Scientist: What surface does the binder cover? The target is a DUF2069 domain-containing protein from Vibrionaceae: MPNSHAIDMAPTTKLWLRTAQIGHFALLAWVLLWHSVISPAAEINPWFLTIAWSVPLLFPIKGLLAQKPYTFAWANFILLLYFLHSLTLVYVDEGERALAIIELLITSITFISNTLYSRLRGRELGLKLKKLSEYKHEEEQRFGS

The starting design is a 74-residue minibinder: FIKLLMILMKIYTIIKRNELKKKLERRREERREEGGDDPEEEKEEEEFKKKLKIIPEINKFISKLLHLLYKLYR

Modelled complex:
């Protein structure tokens, strides 16, 4: 029973899994550290900002630990908030630009790793991509554009 | 879910622009007290206006990525 669902990961897929997991927790740790310790907001409760940027990252954690490729795919939507935050601060905030660059880098690496893991693992599982076999002809046509 | 993210992104954009406007108003108050036509202050004003202009552009860019991601995953 369990062995029918236990499909081994290729080493490449596992690399992206680990990179994505590390990146996500690194981003969470960075957000917590940034808004609580390194540069707490002076005019707003620092705990409010810490919670506001930490909470969206908490939602995918269960699925990330369970290695569900679907979770990595939808976590990328959450990462778009962090792209918005980091890009805005890189251009706008002279005092925290270095912090924003670090967040941007972590978010970018995690986003790429999430995308690659979700694609590679989805292919490996095969069962959830039954409709993809009908889709292969359309993907080949896109190569010709 | 996508609509929620777009709303959150818009709210962040509005809040950040308002913060910058408040910061600009505080600096104008400080300059009233000190006075002066300092070229560094004029440069700072121009950079501030650029920042106010760039924030909506970043939101547009991220919104495009959001819709692209949605199309890819649908």
């Amino acid at each position: 029973m369990p062995n029918s669902h236990a499909i081994d990961m290729a080493p490449t897929t596992k690399l992206w899994l680990r990179t994505a997991q590390i990146g996500h927790f690194a981003l969470l740790a960075w957000v917590l550290l940034w808004h609580s310790v390194i540069s707490p907001a002076a005019e707003i409760n620092p705990w409010f900002l810490t919670i506001a940027w930490s909470v969206p990252l908490l939602f995918p954690i269960k699925g990330l630990l369970a290695q569900k490729p679907y979770t990595f795919a939808w976590a990328n939507f959450i990462l778009l908030l962090y792209f918005l935050h980091s890009l805005t601060l890189v251009y706008v905030d002279e005092g925290e630009r270095a912090l924003a660059i670090i967040e941007l880098l972590i978010t970018s690496i995690t986003f790429i790793s999430n995308t690659l893991y979700s694609r590679l693992r989805g292919r490996e599982l095969g069962l959830k991509l039954k409709k993809l076999s009908e889709y292969k002809h359309e993907e080949e046509q896109r190569f010709g554009s | 879910f996508i609509k929620l993210l777009m709303i959150l992104m818009k709210i962040y954009t509005i809040i950040k622009r308002n913060e910058l406007k408040k910061k600009l108003e505080r600096r104008r108050e400080e300059r009233r007290e000190e006075g002066g036509d300092d070229p560094e202050e004029e440069k700072e004003e121009e950079e501030f206006k650029k920042k106010l202009k760039i924030i909506p552009e970043i939101n547009k860019f991220i919104s495009k990525l959001l819709h692209l991601l949605y199309k890819l995953y649908r």

Colleague: It covers a largely helical, hydrophobic face, rich in leucines and aromatic rings, with acidic loop residues at the edge. Two binder helices lie against it. The structures and outcomes here are all computational predictions, likely but not measured or verified by experiment.

Scientist: Each mutant is made from and compared with the best design so far, the incumbent. What do F1→M, L8→Y and Y70→M in the binder do together?

Colleague: The mutant ranks far higher and becomes the incumbent. M1 keeps the phenylalanine's contact with target F77 and adds W74. Y8 retains target L81, reaches P56 and hydrogen-bonds to the A52 backbone. M70 meets target F77, as the tyrosine does. Flexible methionines may fit well around these rings, but no single mutation can take the credit.

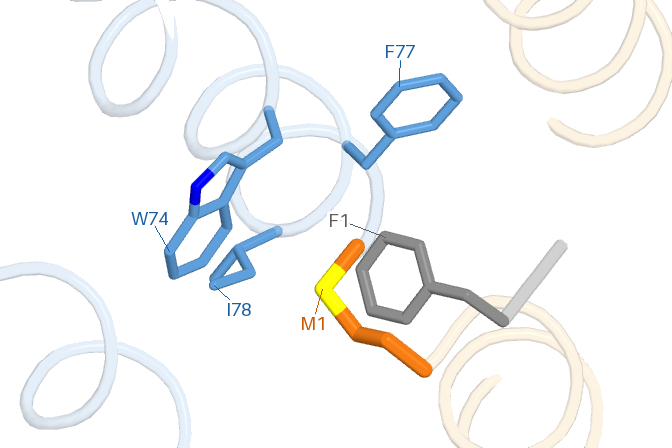
F1→M beside target W74, F77 and I78, with the old side chain gray, the new one orange and target residues blue. Each close-up shows one of several predicted models, with close polar atoms joined by dashes; the text counts only contacts that most of the models share.

Scientist: What about K16→R, in the first helix?

Colleague: Computed binding goes down. The lysine only grazes target T88, L89, V92 and D93, whereas arginine rests against L89 and forms a salt bridge with D93. Those apparent gains don't explain the loss.

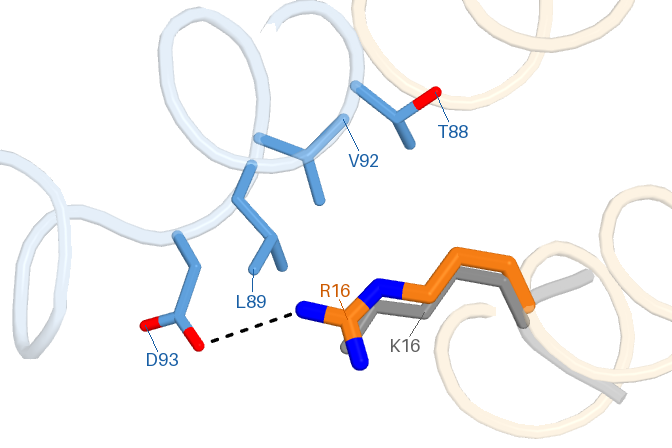
K16→R near target T88, L89, V92 and D93.

Scientist: And Y8→L, restoring the starting residue?

Colleague: The modelled interface improves, and this is the new incumbent. Leucine gives up target A52 and P56, keeping only L81. The tyrosine's hydrogen bond may not repay the cost of accommodating a bulky polar ring, and the earlier gain probably comes from one or both methionines.

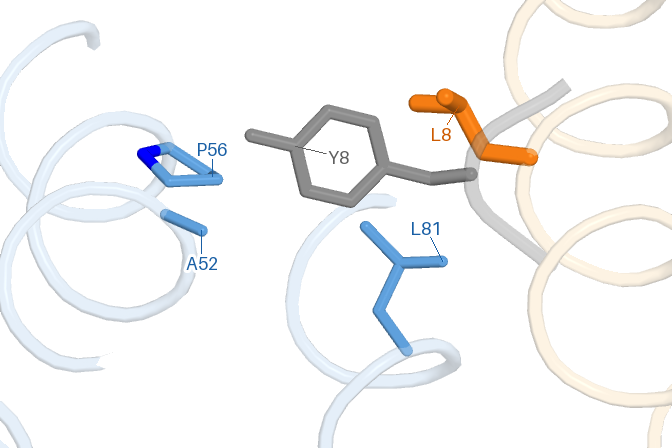
Y8→L with target A52, P56 and L81.

Scientist: How does L5→A fare?

Colleague: It is predicted to be damaging. From the first helix, leucine presses against target F77 and L81, which alanine scarcely reaches. The shorter side chain probably leaves a gap in the hydrophobic packing.

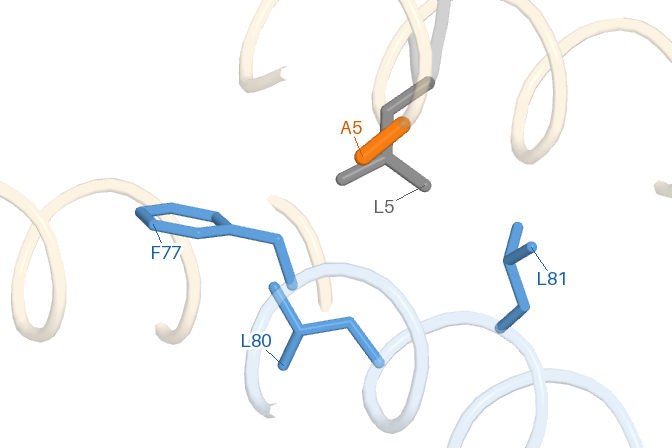
L5→A opposite target F77, L80 and L81.

Scientist: In the second helix, what does I58→W do?

Colleague: That mutant ranks lower. Isoleucine touches target L87, T88 and Y91, while tryptophan misses T88. Its broad, rigid ring may be unable to settle as closely among the three.

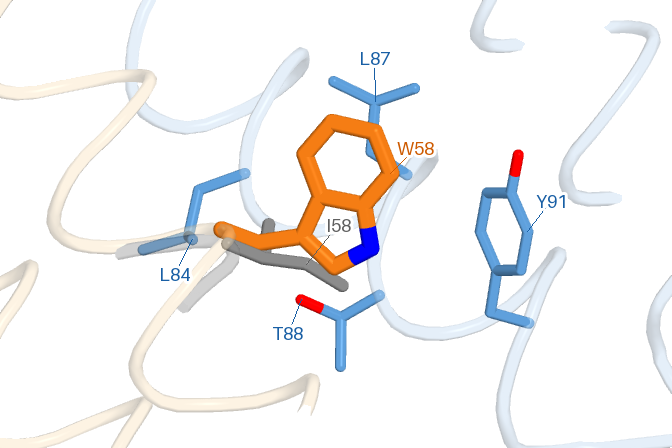
I58→W against target L84, L87, T88 and Y91.

Scientist: Suppose N59→F comes with L69→M.

Colleague: The pair is predicted to be tolerated, ranking about level, so the incumbent stays. Either residue at binder position 59 merely brushes target L84. M69 keeps the leucine's contacts with target N76, F77 and F111 and adds L80, for no evident net benefit.

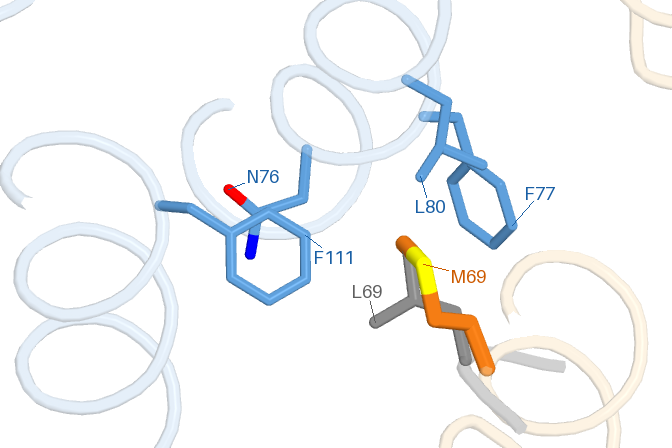
L69→M among target N76, F77, L80 and F111.

Scientist: What happens with K16→L?

Colleague: Computed binding goes down sharply. Leucine turns the lysine's glancing contacts into packing against target T88, and binder L5 gains target L80. However, binder K51 loses its salt bridge to target E94, binder I55 leaves target V92, and binder Y73 loses its hydrogen bond to the target A73 backbone. Such scattered changes suggest that the whole binder sits differently.

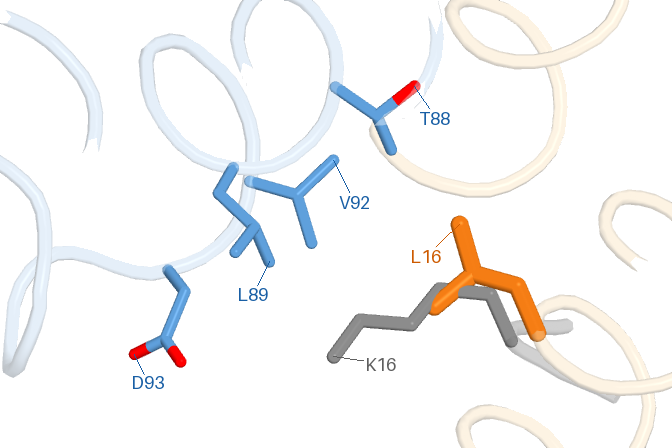
K16→L near target T88, L89, V92 and D93.

Scientist: Take M1→Q, L5→A and L66→I together.

Colleague: The modelled interface deteriorates greatly. Q1 loses target F77 and hardly reaches W74, and A5 again withdraws from target F77 and L81. I66 preserves target F77 and L80, while binder M9 and I58 pick up target L81 and L84, respectively. Thinner hydrophobic cover is a likely cause, though only L5→A has been seen alone.

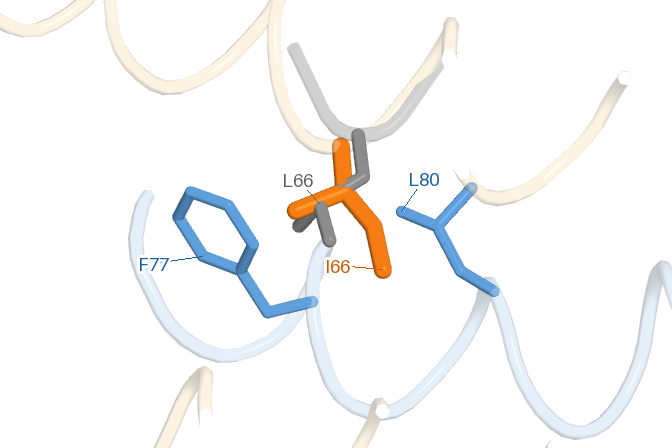
L66→I beside target F77 and L80.

Scientist: What about M9→V with F61→W, one in each helix?

Colleague: This mutant ranks far lower. V9 still meets target L84, and W61 adds target F83 to its L87 contact. Binder L5, K16 and L65 gain contacts too, but binder M1 loses target F77, binder I62 loses target L80, and the hydrogen bond to target A73 goes. Either mutation might be unsettling the surrounding fit.

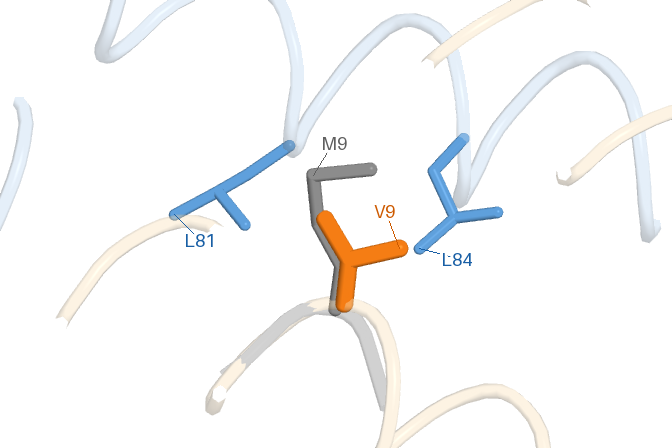
M9→V with target L81 and L84.

Scientist: And I62→M alone?

Colleague: It is predicted to be severely damaging. Both side chains reach from the second helix to target L80, F83 and L84, so the contacts don't account for it. Isoleucine's compact, branched shape may fit better than a flexible chain.

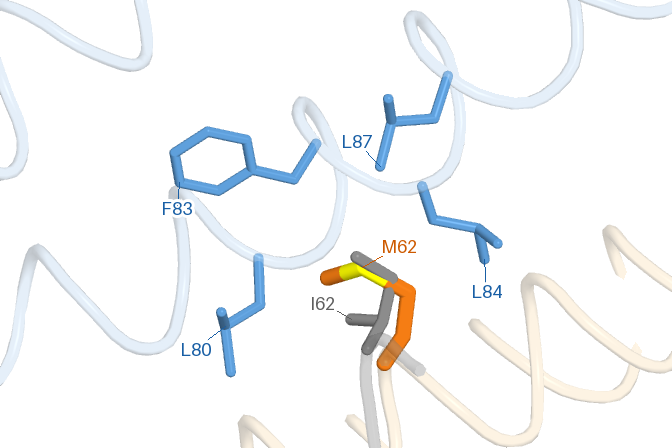
I62→M facing target L80, F83, L84 and L87.

Scientist: What if I62→M accompanies I2→V and I55→A?

Colleague: Computed binding again falls steeply. M62 keeps the same partners, but V2 almost loses target F77, and A55 lets go of target V92. Binder M1 and F61 also lose target F77 and L87, respectively. Since I62→M alone causes a large drop, the cost of the two shortenings is unclear.

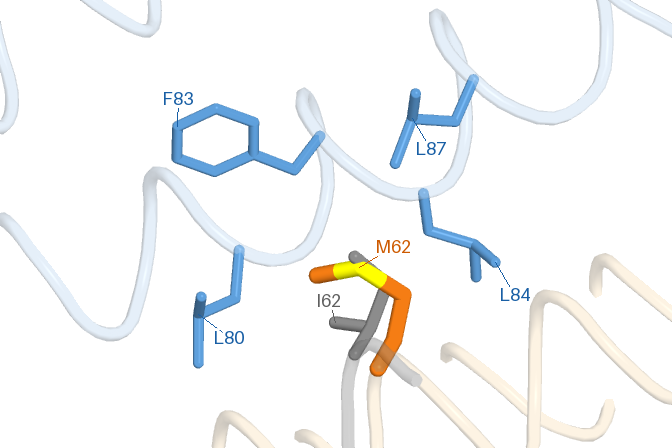
I62→M in the triple mutant, with target L80, F83, L84 and L87.

Scientist: How do K16→E, I62→V and L66→F turn out?

Colleague: Together they rank much lower. E16 only skims target T88, V62 loses target F83, and F66 retains target F77 and L80. Binder L5 gains target I78, but binder M1 slips off target F77, and the hydrogen bond to target A73 disappears. Negative charge near target D93 and a smaller side chain at binder position 62 could both contribute.

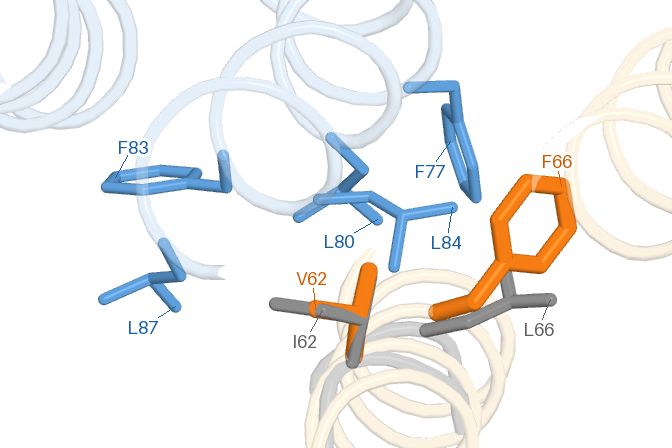
I62→V and L66→F along target F77, L80, F83, L84 and L87.

Scientist: What comes of K51→I with L69→M?

Colleague: The modelled interface deteriorates markedly. Isoleucine still touches target V92, but cannot make the lysine's hydrogen bond to that residue's backbone or its salt bridge to target E94. M69 adds target L80, and binder Y73 loses its bond to target A73. Because L69→M is tolerated in another pairing, the missing lysine is the likelier cause, though it isn't isolated.

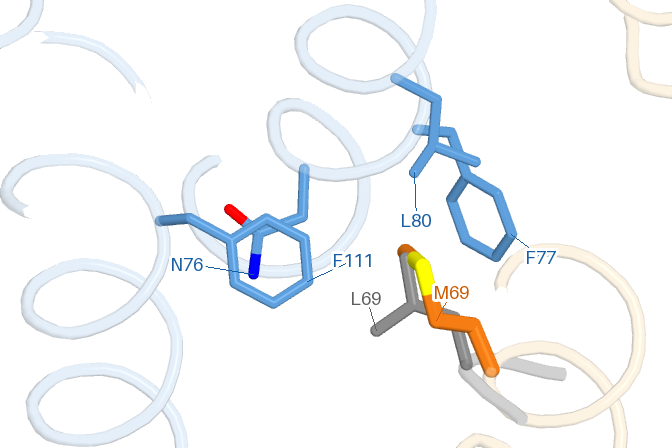
L69→M in this pairing, beside target N76, F77, L80 and F111.

Scientist: Consider I2→L, Y12→R and I58→L.

Colleague: That combination ranks far below the incumbent. Beforehand, I2 meets target F77, Y12 meets target W53, L84, H85 and T88, and I58 meets target L87, T88 and Y91. The mutant cannot be placed reliably, so its contacts are unknown. Burying arginine's charge is one possible problem.

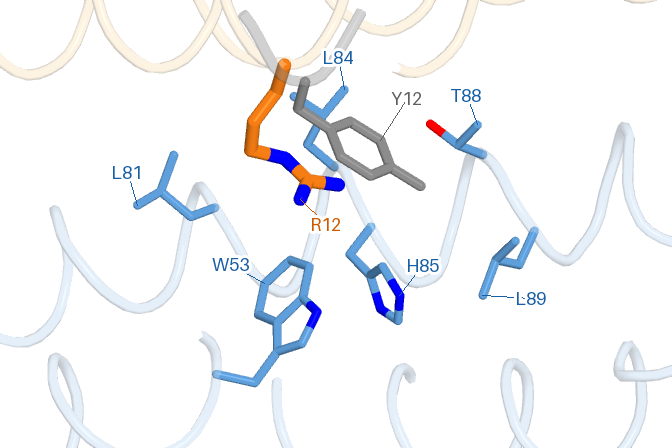
Y12→R with target W53, L81, L84, H85, T88 and L89.

Scientist: And I54→M, L69→I and M70→L, all in the second helix?

Colleague: Computed binding is essentially unchanged, and the incumbent remains. M54 keeps target Y91, L70 keeps target F77, and I69 trades target N76 for L80 while holding F77 and F111. These sites seem to accept similar hydrophobic side chains.

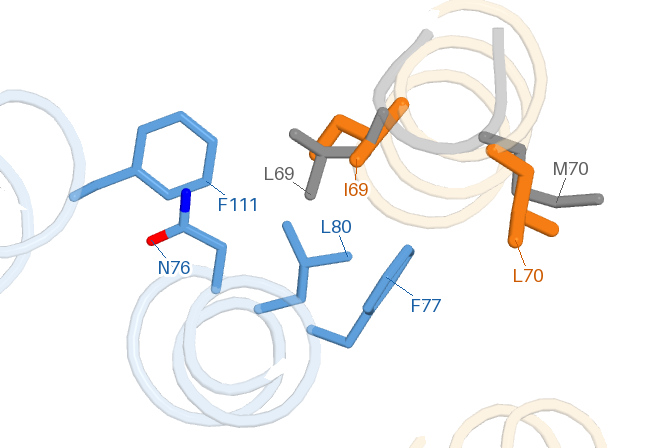
L69→I and M70→L near target N76, F77, L80 and F111.

Scientist: What do I2→V, Y12→D and R26→H give?

Colleague: They are predicted to be damaging. V2 loosens from target F77, D12 keeps only target W53 among the tyrosine's partners, and H26 loses a faint contact with target E43. Binder L5 leaves target L81, although binder K16 settles against target H85, T88 and L89. A short, charged aspartate probably fills the ring's place poorly, but its share is uncertain.

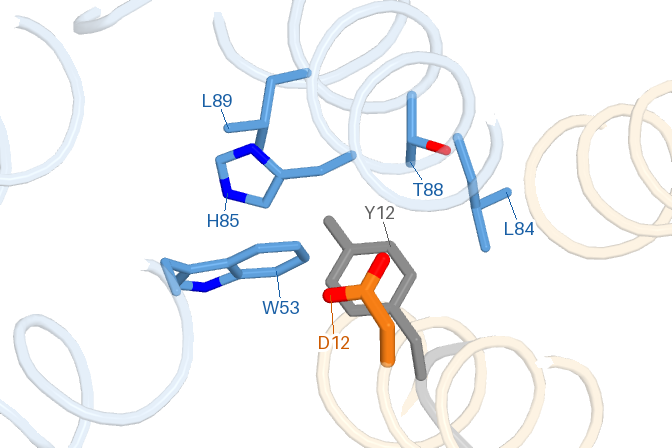
Y12→D opposite target W53, L84, H85, T88 and L89.

Scientist: How about L5→I with Y12→H?

Colleague: The pair is predicted to be advantageous and is carried forward. I5 retains target F77 and L81, while H12 retains target W53, L84, H85 and T88. Binder K16 now rests on target T88. A smaller ring or different branching may allow a closer fit, but the two effects can't be separated.

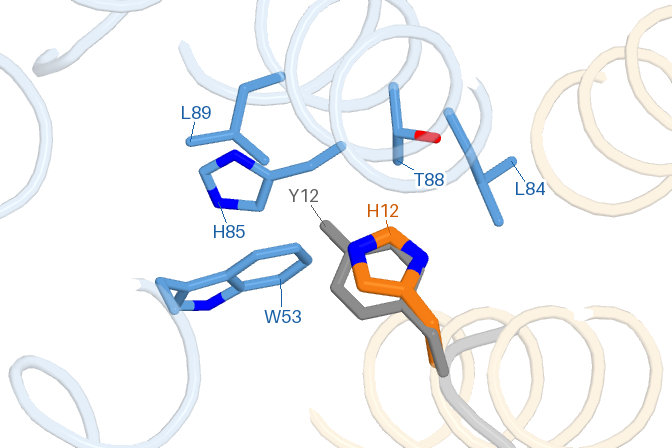
Y12→H among target W53, L84, H85, T88 and L89.

Scientist: Which design is best overall?

Colleague: That last mutant, which ranks far higher than the start and has a confidently predicted interface. It carries F1→M, L5→I, Y12→H and Y70→M: MIKLIMILMKIHTIIKRNELKKKLERRREERREEGGDDPEEEKEEEEFKKKLKIIPEINKFISKLLHLLMKLYR

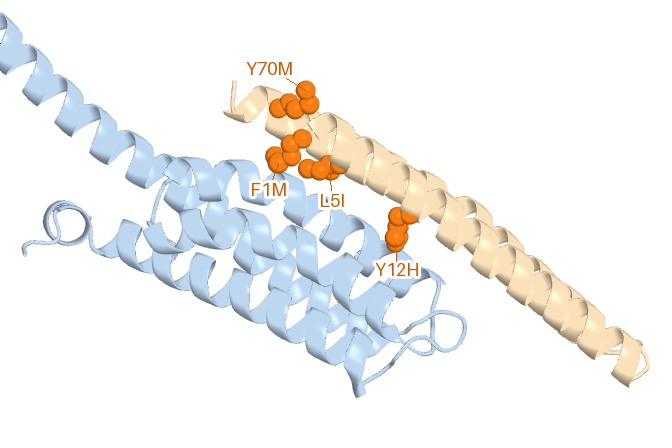
The final complex, with the target pale blue, the binder pale orange and side chains that differ from the start as orange spheres.

Scientist: So what does this target want from a binder?

Colleague: The predictions favor closely fitted hydrophobic cover. Binder M1, I2, I5, L66, L69, M70 and Y73 surround target F77, with position 5 needing more bulk than alanine. Isoleucine is preferred at binder positions 58 and 62, over the target helix from L80 to Y91. Binder position 12 appears to suit a polar aromatic ring beside target W53 and H85. At the edge, lysine is favored at binder position 16, and probably at 51, where it bonds to target V92 and E94. Binder positions 54, 59, 69 and 70 look more forgiving.

The predictions argue against tryptophan at binder position 58, methionine at 62, arginine or leucine at 16 and, less directly, a charged residue at 12. They also caution against adding contacts for their own sake, since a new hydrogen bond or salt bridge can accompany weaker computed binding.